The target was a bacterial DUF503 domain-containing protein.

Target sequence: MVVGIARYELVLHAPQNLKEKRGIVRKILGRCRERFPISAAEVGCHDLWQRASIGVAVVVADEAEADSVFARIEEEIDRIGLAEVCDRETEFVHL

Starting antibody Fv, numbered sequentially along each chain: VH: QVQLVQSGAEVKKPGASVKVSCKASGYTFTDVIINWMRQAPGQGLEWMGWIHPEFGLTTYADKFQGRVTFTLDTSISTAYMELSRLRSDDTAVYYCARNLLLGLSVYWAFGIWGQGTLVTVSS VL: DVVMTQSPLSLPVTLGQPASISCRSSQSLLLENGNNYLHWYLQKPGQSPQLLIYLGSNRASGVPDRFSGSGSGTDFTLKISRVEAEDVGVYYCMQTLYNPYTFGQGTKLEIK

Predicted starting complex, target first:
């Protein structure tokens, strides 16, 4: 059993203030939770309106499954078009 | 076959409002942001803002905040731009454009543009 | 606002000769992912703008390979290796890293 952990660093082109940024981040997180069997939250860059850091966790059979889920999440964020993924870091916990 | 088709030219008096339509075809309307630009006669291009058709989220450039409203009718794949309290310096060609889409990836360049709508504001 | 400055504003060119248009940004358009959020458009007489180059150097679909984009950060160049009659129009650079998105003033290319 593997717990996959990912952190996505986002750049947001559209917001002009923190209120608009938070609205966008909530939509992204909501869509990702809707489409993937994950836990997700904003975990960094809370004070920056053109940056956001989001964290994701998933329970899967192996690392390849976790990486597949993380790649699909990145594709979904890109498809939404409200933010761009500029970095992704992953860790795995084997149980 | 991807197209954005805009409504026809309009003549308005100062103080009136205008509503320009932008009908999309050849792709899934809710997948891609619609941007609005304008170009005064003999001048360059000016970005006015965008609307995300899936979420209804909007952003307006500060210059237009309070006078411009972007709306949608997703049942007919159409975006609208309404500009109120028109002035003579609002005379321009107004364009809609969508973000570039390559496969499933969305880019922040404007890949498909409508044909433009001339709005003339004169007394 | 990010100011986009084009040079020259008027560009008379002999058919078959190269042309070069400069675009300078008041802020860097290079993001940590290695992308430059700078795009080039051509507006032919009486037409809507059309995308030529996206993200500094990528040709849009259907754009001839005589068009190329280069540069990074604050300084960008559009080159046409051999100007043809159909290349007449106004060229705009645009940035999409910072809100509001901004265009250069335009460069009018003409055949002399």
């Amino acid at each position: 059993m593997v717990v996959g952990i990912a952190r996505y660093e986002l750049v947001l082109h559209a917001p002009q203030n923190l209120k608009e940024k938070r609205g966008i981040v909530r939509k992204i997180l909501g869509r990702c939770r809707e489409r993937f069997p994950i836990s997700a939250a904003e975990v960094g860059c809370h004070d920056l309106w053109q940056r956001a850091s989001i964290g994701v966790a998933v329970v899967v059979a192996d690392e390849a499954e976790a990486d597949s889920v993380f790649a699909r999440i990145e594709e979904e964020i890109d498809r939404i078009g409200l933010a761009e993924v500029c970095d992704r870091e992953t860790e795995f916990v084997h149980l | 076959q991807v197209q954005l088709v805009q409504s026809g030219a309009e003549v308005k008096k100062p103080g009136a409002s205008v509503k320009v339509s932008c009908k999309a075809s050849g792709y899934t309307f809710t997948d891609v942001i619609i941007n609005w630009m304008r170009q005064a006669p003999g001048q360059g291009l000016e970005w006015m803002g965008w609307i995300h058709p899936e979420f209804g989220l909007t952003t307006y450039a500060d210059k237009f905040q309070g006078r411009v409203t972007f709306t949608l009718d997703t049942s007919i794949s159409t975006a609208y731009m309404e500009l109120s309290r028109l002035r003579s310096d609002d005379t321009a060609v107004y364009y809609c454009a969508r973000n570039l889409l390559l496969g499933l990836s969305v880019y922040w360049a404007f890949g498909i543009w409508g044909q433009g709508t001339l709005v003339t504001v004169s007394s | 606002d990010v100011v986009m400055t084009q040079s020259p504003l008027s560009l008379p060119v002999t058919l078959g000769q190269p042309a070069s248009i400069s675009c300078r940004s008041s802020q860097s358009l290079l993001l940590e992912n290695g992308n430059n959020y700078l795009h080039w458009y051509l507006q032919k007489p009486g037409q809507s703008p059309q995308l030529l180059i996206y993200l500094g150097s990528n040709r849009a679909s259907g754009v001839p390979d005589r068009f190329s984009g280069s540069g990074s950060g604050t300084d960008f160049t559009l080159k046409i290796s051999r100007v043809e009659a159909e290349d007449v129009g106004v060229y705009y650079c645009m940035q999409t890293l910072y809100n509001p998105y901004t265009f250069g003033q335009g460069t009018k290319l003409e055949i002399k």

All structures and binding outcomes here were computed, not measured.

In round 1, predicted binding to the target, given heavy-chain p.Thr59Lys + p.Ser105Arg, rose. Thr59 in CDR-H2 had only grazed target Ala14, Gln16 and Glu20, whereas the longer lysine formed a salt bridge with Glu20. Ser105 in CDR-H3 had made no lasting contact, but arginine lay against target Asp78 and paired with Glu84. Hydrogen bonds to target Gln16 were lost elsewhere. Matching positive side chains to acidic patches probably outweighed that loss, though neither substitution was tested alone. Both entered the parent sequence, the best design so far and the basis for the next variant.

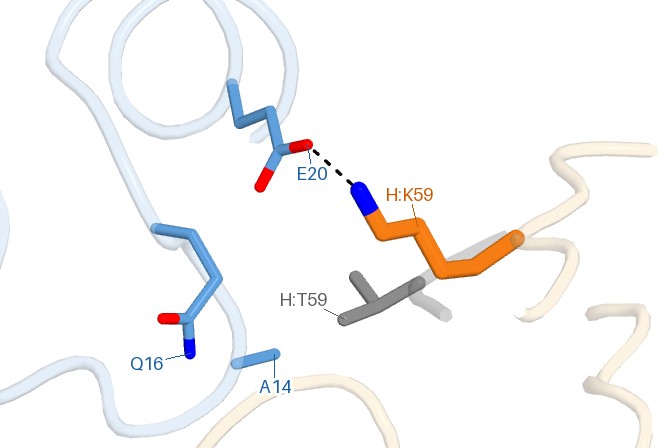
Heavy-chain p.Thr59Lys is shown with the old side chain in gray, the new one in orange, and target Ala14, Gln16 and Glu20 in blue. Here and below, any dashes link polar atoms that lie close in one sampled model; the text counts only contacts that most of the models share.

Round 2 set heavy-chain p.His52Asn + light-chain p.Leu31Tyr against the parent sequence: far weaker predicted binding. His52 in CDR-H2 had hydrogen-bonded to the backbone of target Ile80 and rested on Leu82, while Leu31 in CDR-L1 had touched target Val11. The variant could not be placed reliably on the target. Asparagine may have been too short or tyrosine too bulky, and neither was kept.

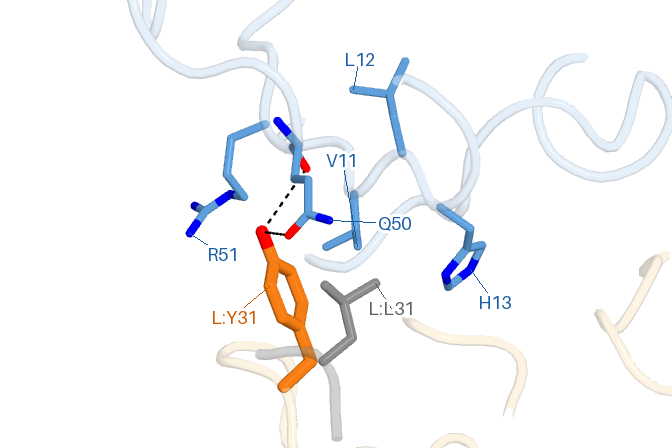
Light-chain p.Leu31Tyr is shown with target Val11, His13 and Arg51.

In round 3, the complex bearing light-chain p.Glu32Ser was predicted to be about as tight as that of the parent sequence. The CDR-L1 glutamate had leaned on target Arg51 and formed a salt bridge with it. Serine made a hydrogen bond to the same residue, suggesting that a neutral polar partner sufficed. Glu32 stayed.

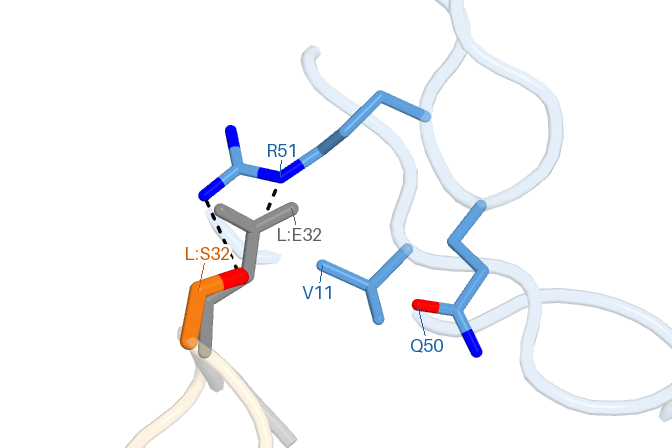
Light-chain p.Glu32Ser is shown with target Val11, Gln50 and Arg51.

When round 4 introduced heavy-chain p.Leu102Val + light-chain p.Tyr37Leu, modelled binding was greatly improved. Neither residue at CDR-H3 position 102 made steady contact. In CDR-L1, Tyr37 had touched target His13 and hydrogen-bonded to Glu84, whereas leucine simply packed against Glu84.

Elsewhere, heavy-chain Ile33, Lys59 and Asp62 gained contacts with target Gly81, Ala14 and Gln16, respectively, while salt bridges to target Arg79 and packing against Val11 disappeared. The smaller side chain at 37 may have let the antibody settle differently, although an indirect effect of Val102 could not be excluded. Both substitutions were carried forward.

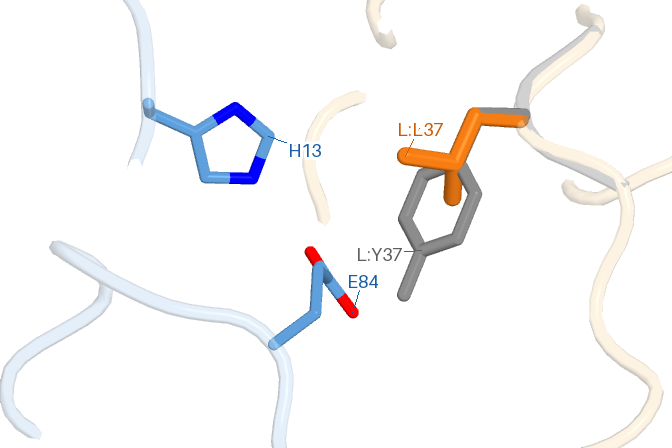
Light-chain p.Tyr37Leu is shown with target His13 and Glu84, the earlier binder overlaid on the variant's pose.

In round 5, predicted binding, given heavy-chain p.His52Phe + light-chain p.Leu31Phe, dropped steeply. No dependable model of the complex emerged. Phenylalanine could not have supplied the hydrogen bond from His52 to target Ile80, and a ring at 31 may have fitted poorly where leucine now met target Glu84 and Cys86. The effects could not be separated, and the pair was discarded.

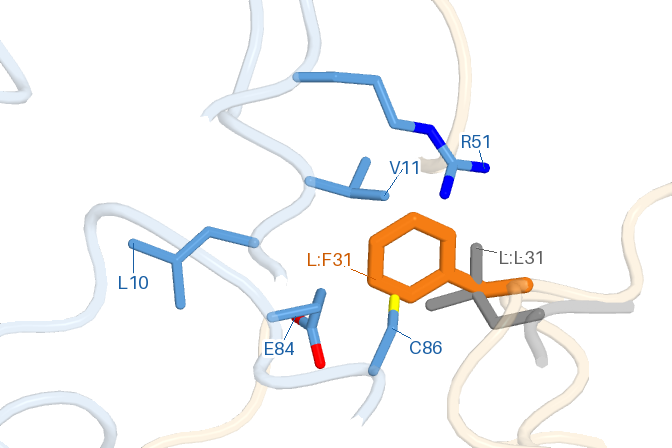
Light-chain p.Leu31Phe is overlaid on the earlier design's pose, with target Val11, Glu84 and Cys86.

Round 6 compared heavy-chain p.Leu57Val + p.Val106Leu with the parent sequence: weaker predicted binding. Shortening CDR-H2 residue 57 moved its contact from target Ile24 to Lys27. In CDR-H3, Leu106 still touched target Gly81 but lacked valine's backbone-to-backbone hydrogen bond with Asp78. Both exchanges preserved hydrophobicity while altering reach and branching, so either could have disturbed the fit. Neither was retained.

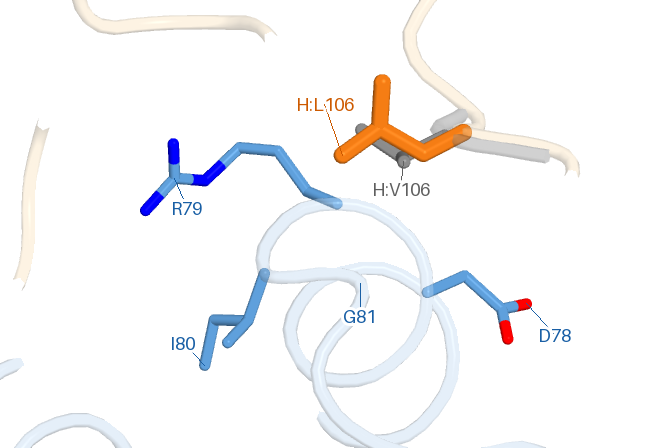
Heavy-chain p.Val106Leu is shown with target Asp78, Arg79, Ile80 and Gly81.

In round 7, the complex bearing heavy-chain p.Glu54Asn + light-chain p.Leu37Phe was predicted to be much looser. Glu54 in CDR-H2 had formed a salt bridge with target Arg31, which the neutral asparagine scarcely reached. Phe37 touched target His13 as well as Glu84, but heavy-chain Ile33 lost target Gly81 and heavy-chain Val106 lost its backbone bond. The missing charge, the larger ring or both may have outweighed contacts gained elsewhere. The parent sequence stood.

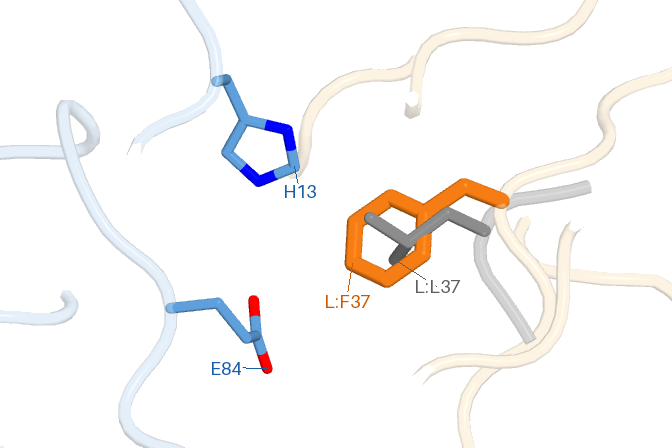
Light-chain p.Leu37Phe is shown with target His13 and Glu84.

When round 8 introduced heavy-chain p.Trp108Tyr + light-chain p.Leu37Tyr, computed binding was greatly weakened. Like the CDR-H3 tryptophan, Tyr108 lay against target His13 and bonded to the Gly81 backbone, but it lacked the hydrogen bond to His13. Tyr37 regained its bond to target Glu84. Salt bridges to target Arg79 returned, and the heavy-chain contacts gained in round 4 vanished. This reversal hinted that residue 37 influenced how the antibody sat, although Tyr108 may have shared the blame. Both were set aside.

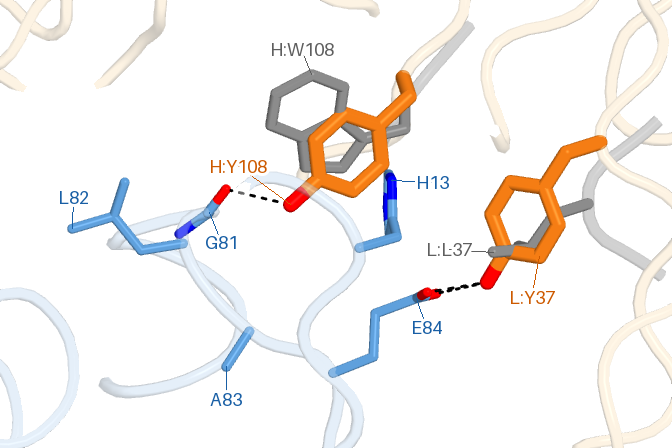
Heavy-chain p.Trp108Tyr + light-chain p.Leu37Tyr are shown with target His13, Gly81 and Glu84.

In round 9, predicted binding, given heavy-chain p.His52Trp alone, fell sharply. The variant had no trustworthy pose from which to read new contacts. Histidine had combined a compact ring against target Leu82 with a hydrogen bond to the Ile80 backbone, and the larger indole probably could not satisfy that geometry. His52 remained.

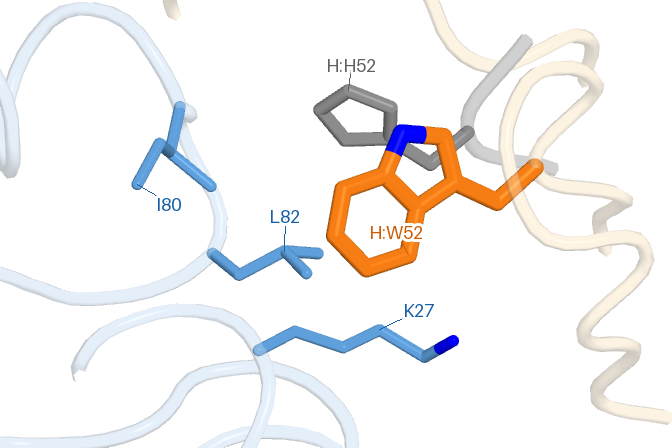
Heavy-chain p.His52Trp is shown with target Lys27, Ile80 and Leu82.

Round 10 weighed heavy-chain p.Trp50Leu against the parent sequence: much weaker modelled binding. The CDR-H2 tryptophan had spanned target Ala14 and Leu82, which lie on separate loops. With leucine, the placement of the antibody was uncertain, suggesting that hydrophobicity alone could not replace the broad ring. Trp50 was kept.

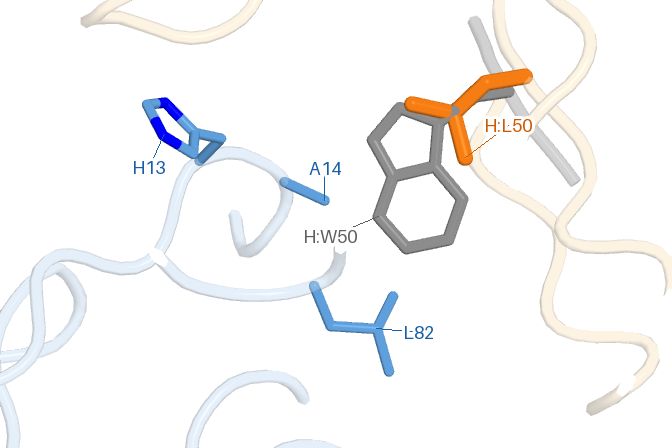
Heavy-chain p.Trp50Leu is shown with target His13, Ala14 and Leu82.

In round 11, the complex bearing heavy-chain p.Trp108Tyr + light-chain p.Leu97Asn was expected to be far looser. Trp108 had engaged target His13 and Gly81, and Leu97 in CDR-L3 had bonded through its backbone to target Gln50. No reliable structure was available to explain the loss. Tyr108 had again appeared in an unfavorable pair, which cast suspicion on it without isolating its effect. Neither substitution was adopted.

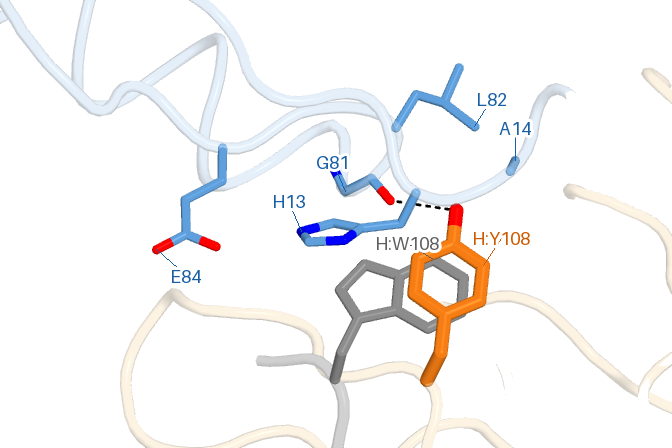
Heavy-chain p.Trp108Tyr is shown with target His13, Gly81 and Leu82.

When round 12 introduced heavy-chain p.Leu104Asn, predicted binding was left essentially unchanged. The CDR-H3 leucine had rested against target Arg79, while asparagine only brushed it. That packing apparently contributed little, but with no gain from the exchange, Leu104 stayed.

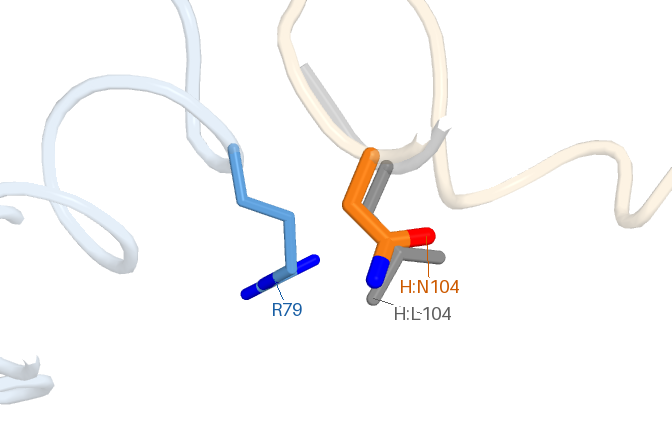
Heavy-chain p.Leu104Asn is shown with target Arg79.

In round 13, computed binding, given heavy-chain p.Trp50Gly, dropped heavily. Removing the side chain erased its packing against target Ala14 and Leu82, and a new hydrogen bond from heavy-chain Lys59 to the target His13 backbone did not compensate. Together with the leucine result, this suggested a need for a large aromatic surface. The parent sequence was unchanged.

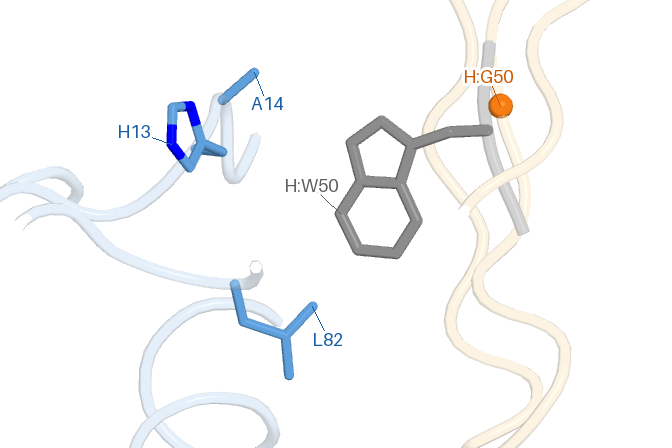
Heavy-chain p.Trp50Gly is shown with target His13, Ala14 and Leu82.

Round 14 set light-chain p.Tyr101Leu against the parent sequence: weaker predicted binding. The CDR-L3 tyrosine had hydrogen-bonded to target His13 and packed against Ala14. Leucine, lacking both ring and hydroxyl, hardly reached Ala14, and light-chain Asn99 also lost its bond to that residue's backbone. New light-chain bonds to target Glu84 and His13 seemed insufficient to make up the difference, and Tyr101 was retained.

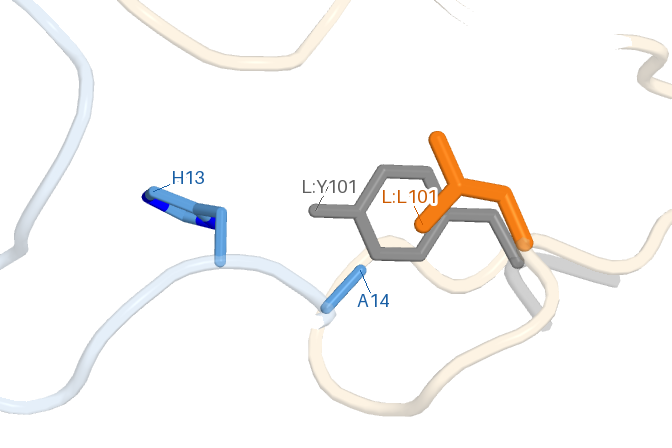
Light-chain p.Tyr101Leu is shown with target His13 and Ala14.

In round 15, the complex bearing heavy-chain p.Lys59Asn was predicted to be tighter. By then, Lys59 lay against target Ala14, Pro15 and Glu20 without its earlier salt bridge. Asparagine kept the Ala14 packing and hydrogen-bonded to both the Ala14 backbone and Glu20. Heavy-chain Trp50 also gained a bond to the target His13 backbone and contact with Ile24, while heavy-chain Asp62 released target Gln16. A short amide apparently suited this site better than a long, flexible cation. Asn59 joined the parent sequence.

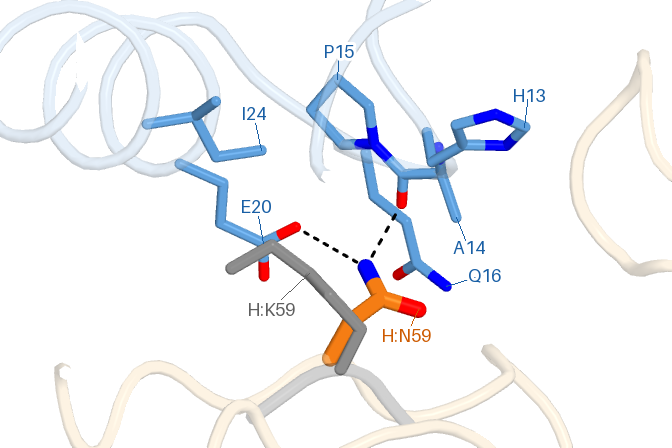
Heavy-chain p.Lys59Asn is shown with target Ala14, Pro15 and Glu20.

When round 16 introduced light-chain p.Asn33Phe, modelled binding was severely weakened. The CDR-L1 asparagine had hydrogen-bonded to the strand backbone at target Val85 and packed against Cys86. Phenylalanine only skimmed Cys86, and neighboring light-chain Glu32 lost its salt bridge with target Arg51. The exposed backbone probably called for a small polar partner, so Asn33 remained the better fit and was kept.

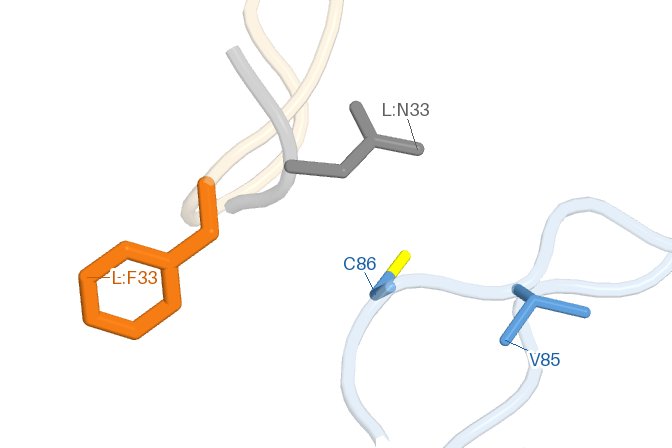
Light-chain p.Asn33Phe is shown with target Val85 and Cys86.

In round 17, predicted binding, given light-chain p.Asn99Leu, fell steeply. Asn99 in CDR-L3 had bonded to the target Ala14 backbone and touched Ala14 and Gln16. Leucine preserved only the Ala14 packing, and heavy-chain Trp50 lost its bond to target His13. Since leucine and asparagine are similar in shape, the missing amide was the likely cause. The substitution was dropped.

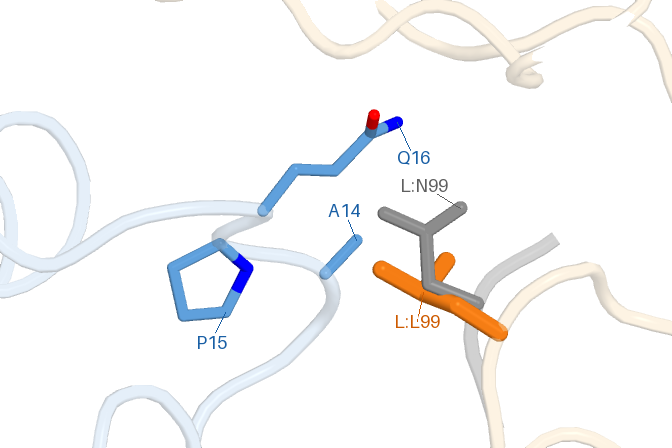
Light-chain p.Asn99Leu is shown with target Ala14, Pro15 and Gln16.

Round 18 compared heavy-chain p.Leu104Asp + light-chain p.Ala60Phe with the parent sequence: weaker predicted binding. Asp104 replaced packing against target Arg79 with a salt bridge, and heavy-chain Arg105 gained one with target Glu84. Position 60 in CDR-L2 made no steady contact before or after. The contacts did not explain the decline, which might have reflected the cost of desolvating aspartate or an indirect effect of phenylalanine. Neither was carried forward.

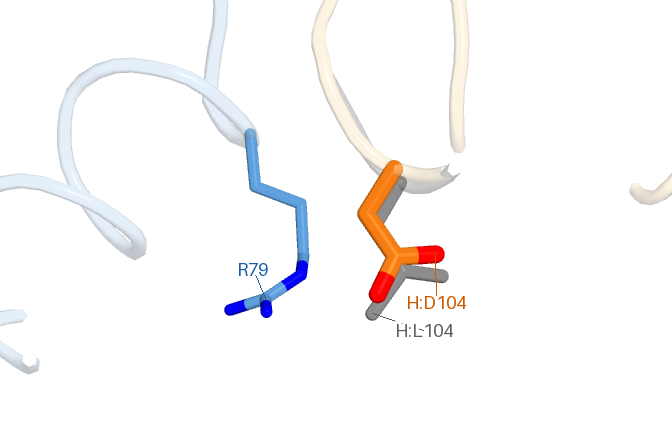
Heavy-chain p.Leu104Asp is shown with target Arg79.

The best design overall came from round 15 and was predicted to bind far better than the start. Relative to that start, it carried heavy-chain p.Thr59Asn + p.Leu102Val + p.Ser105Arg and light-chain p.Tyr37Leu.

Final sequence: VH: QVQLVQSGAEVKKPGASVKVSCKASGYTFTDVIINWMRQAPGQGLEWMGWIHPEFGLTNYADKFQGRVTFTLDTSISTAYMELSRLRSDDTAVYYCARNLLVGLRVYWAFGIWGQGTLVTVSS VL: DVVMTQSPLSLPVTLGQPASISCRSSQSLLLENGNNLLHWYLQKPGQSPQLLIYLGSNRASGVPDRFSGSGSGTDFTLKISRVEAEDVGVYYCMQTLYNPYTFGQGTKLEIK

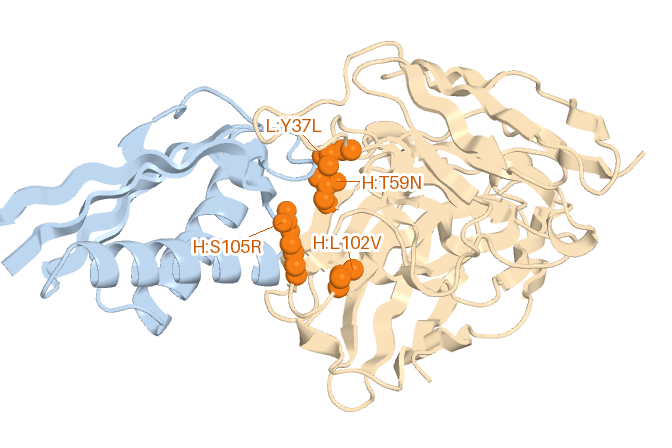
The whole final complex is shown with the target in pale blue, the binder in pale orange, and side chains that differ from the start as orange spheres.

The predictions favored a binder that gripped the target loops around His13 and Ala14 and around Gly81 and Leu82 with rings able to both pack and hydrogen-bond. Single substitutions supported heavy-chain Trp50 and His52 and light-chain Tyr101 in this role, while the case for heavy-chain Trp108 rested on paired changes. Around these rings, the models preferred asparagines that bonded to the target backbone, at heavy-chain 59 and light-chain 33 and 99.

Less certainly, because the substitutions came in pairs, they favored leucine over an aromatic residue at light-chain 37, along with heavy-chain Leu57 and Val106. The same caution applied to the charges of heavy-chain Glu54 facing target Arg31 and heavy-chain Arg105 facing target Asp78. Light-chain 32 tolerated serine and heavy-chain 104 tolerated asparagine, and added salt bridges were no guarantee of improvement. Above all, the predictions argued against shrinking heavy-chain Trp50 or light-chain Tyr101, enlarging heavy-chain His52, and placing hydrophobic side chains where light-chain asparagines met the target backbone.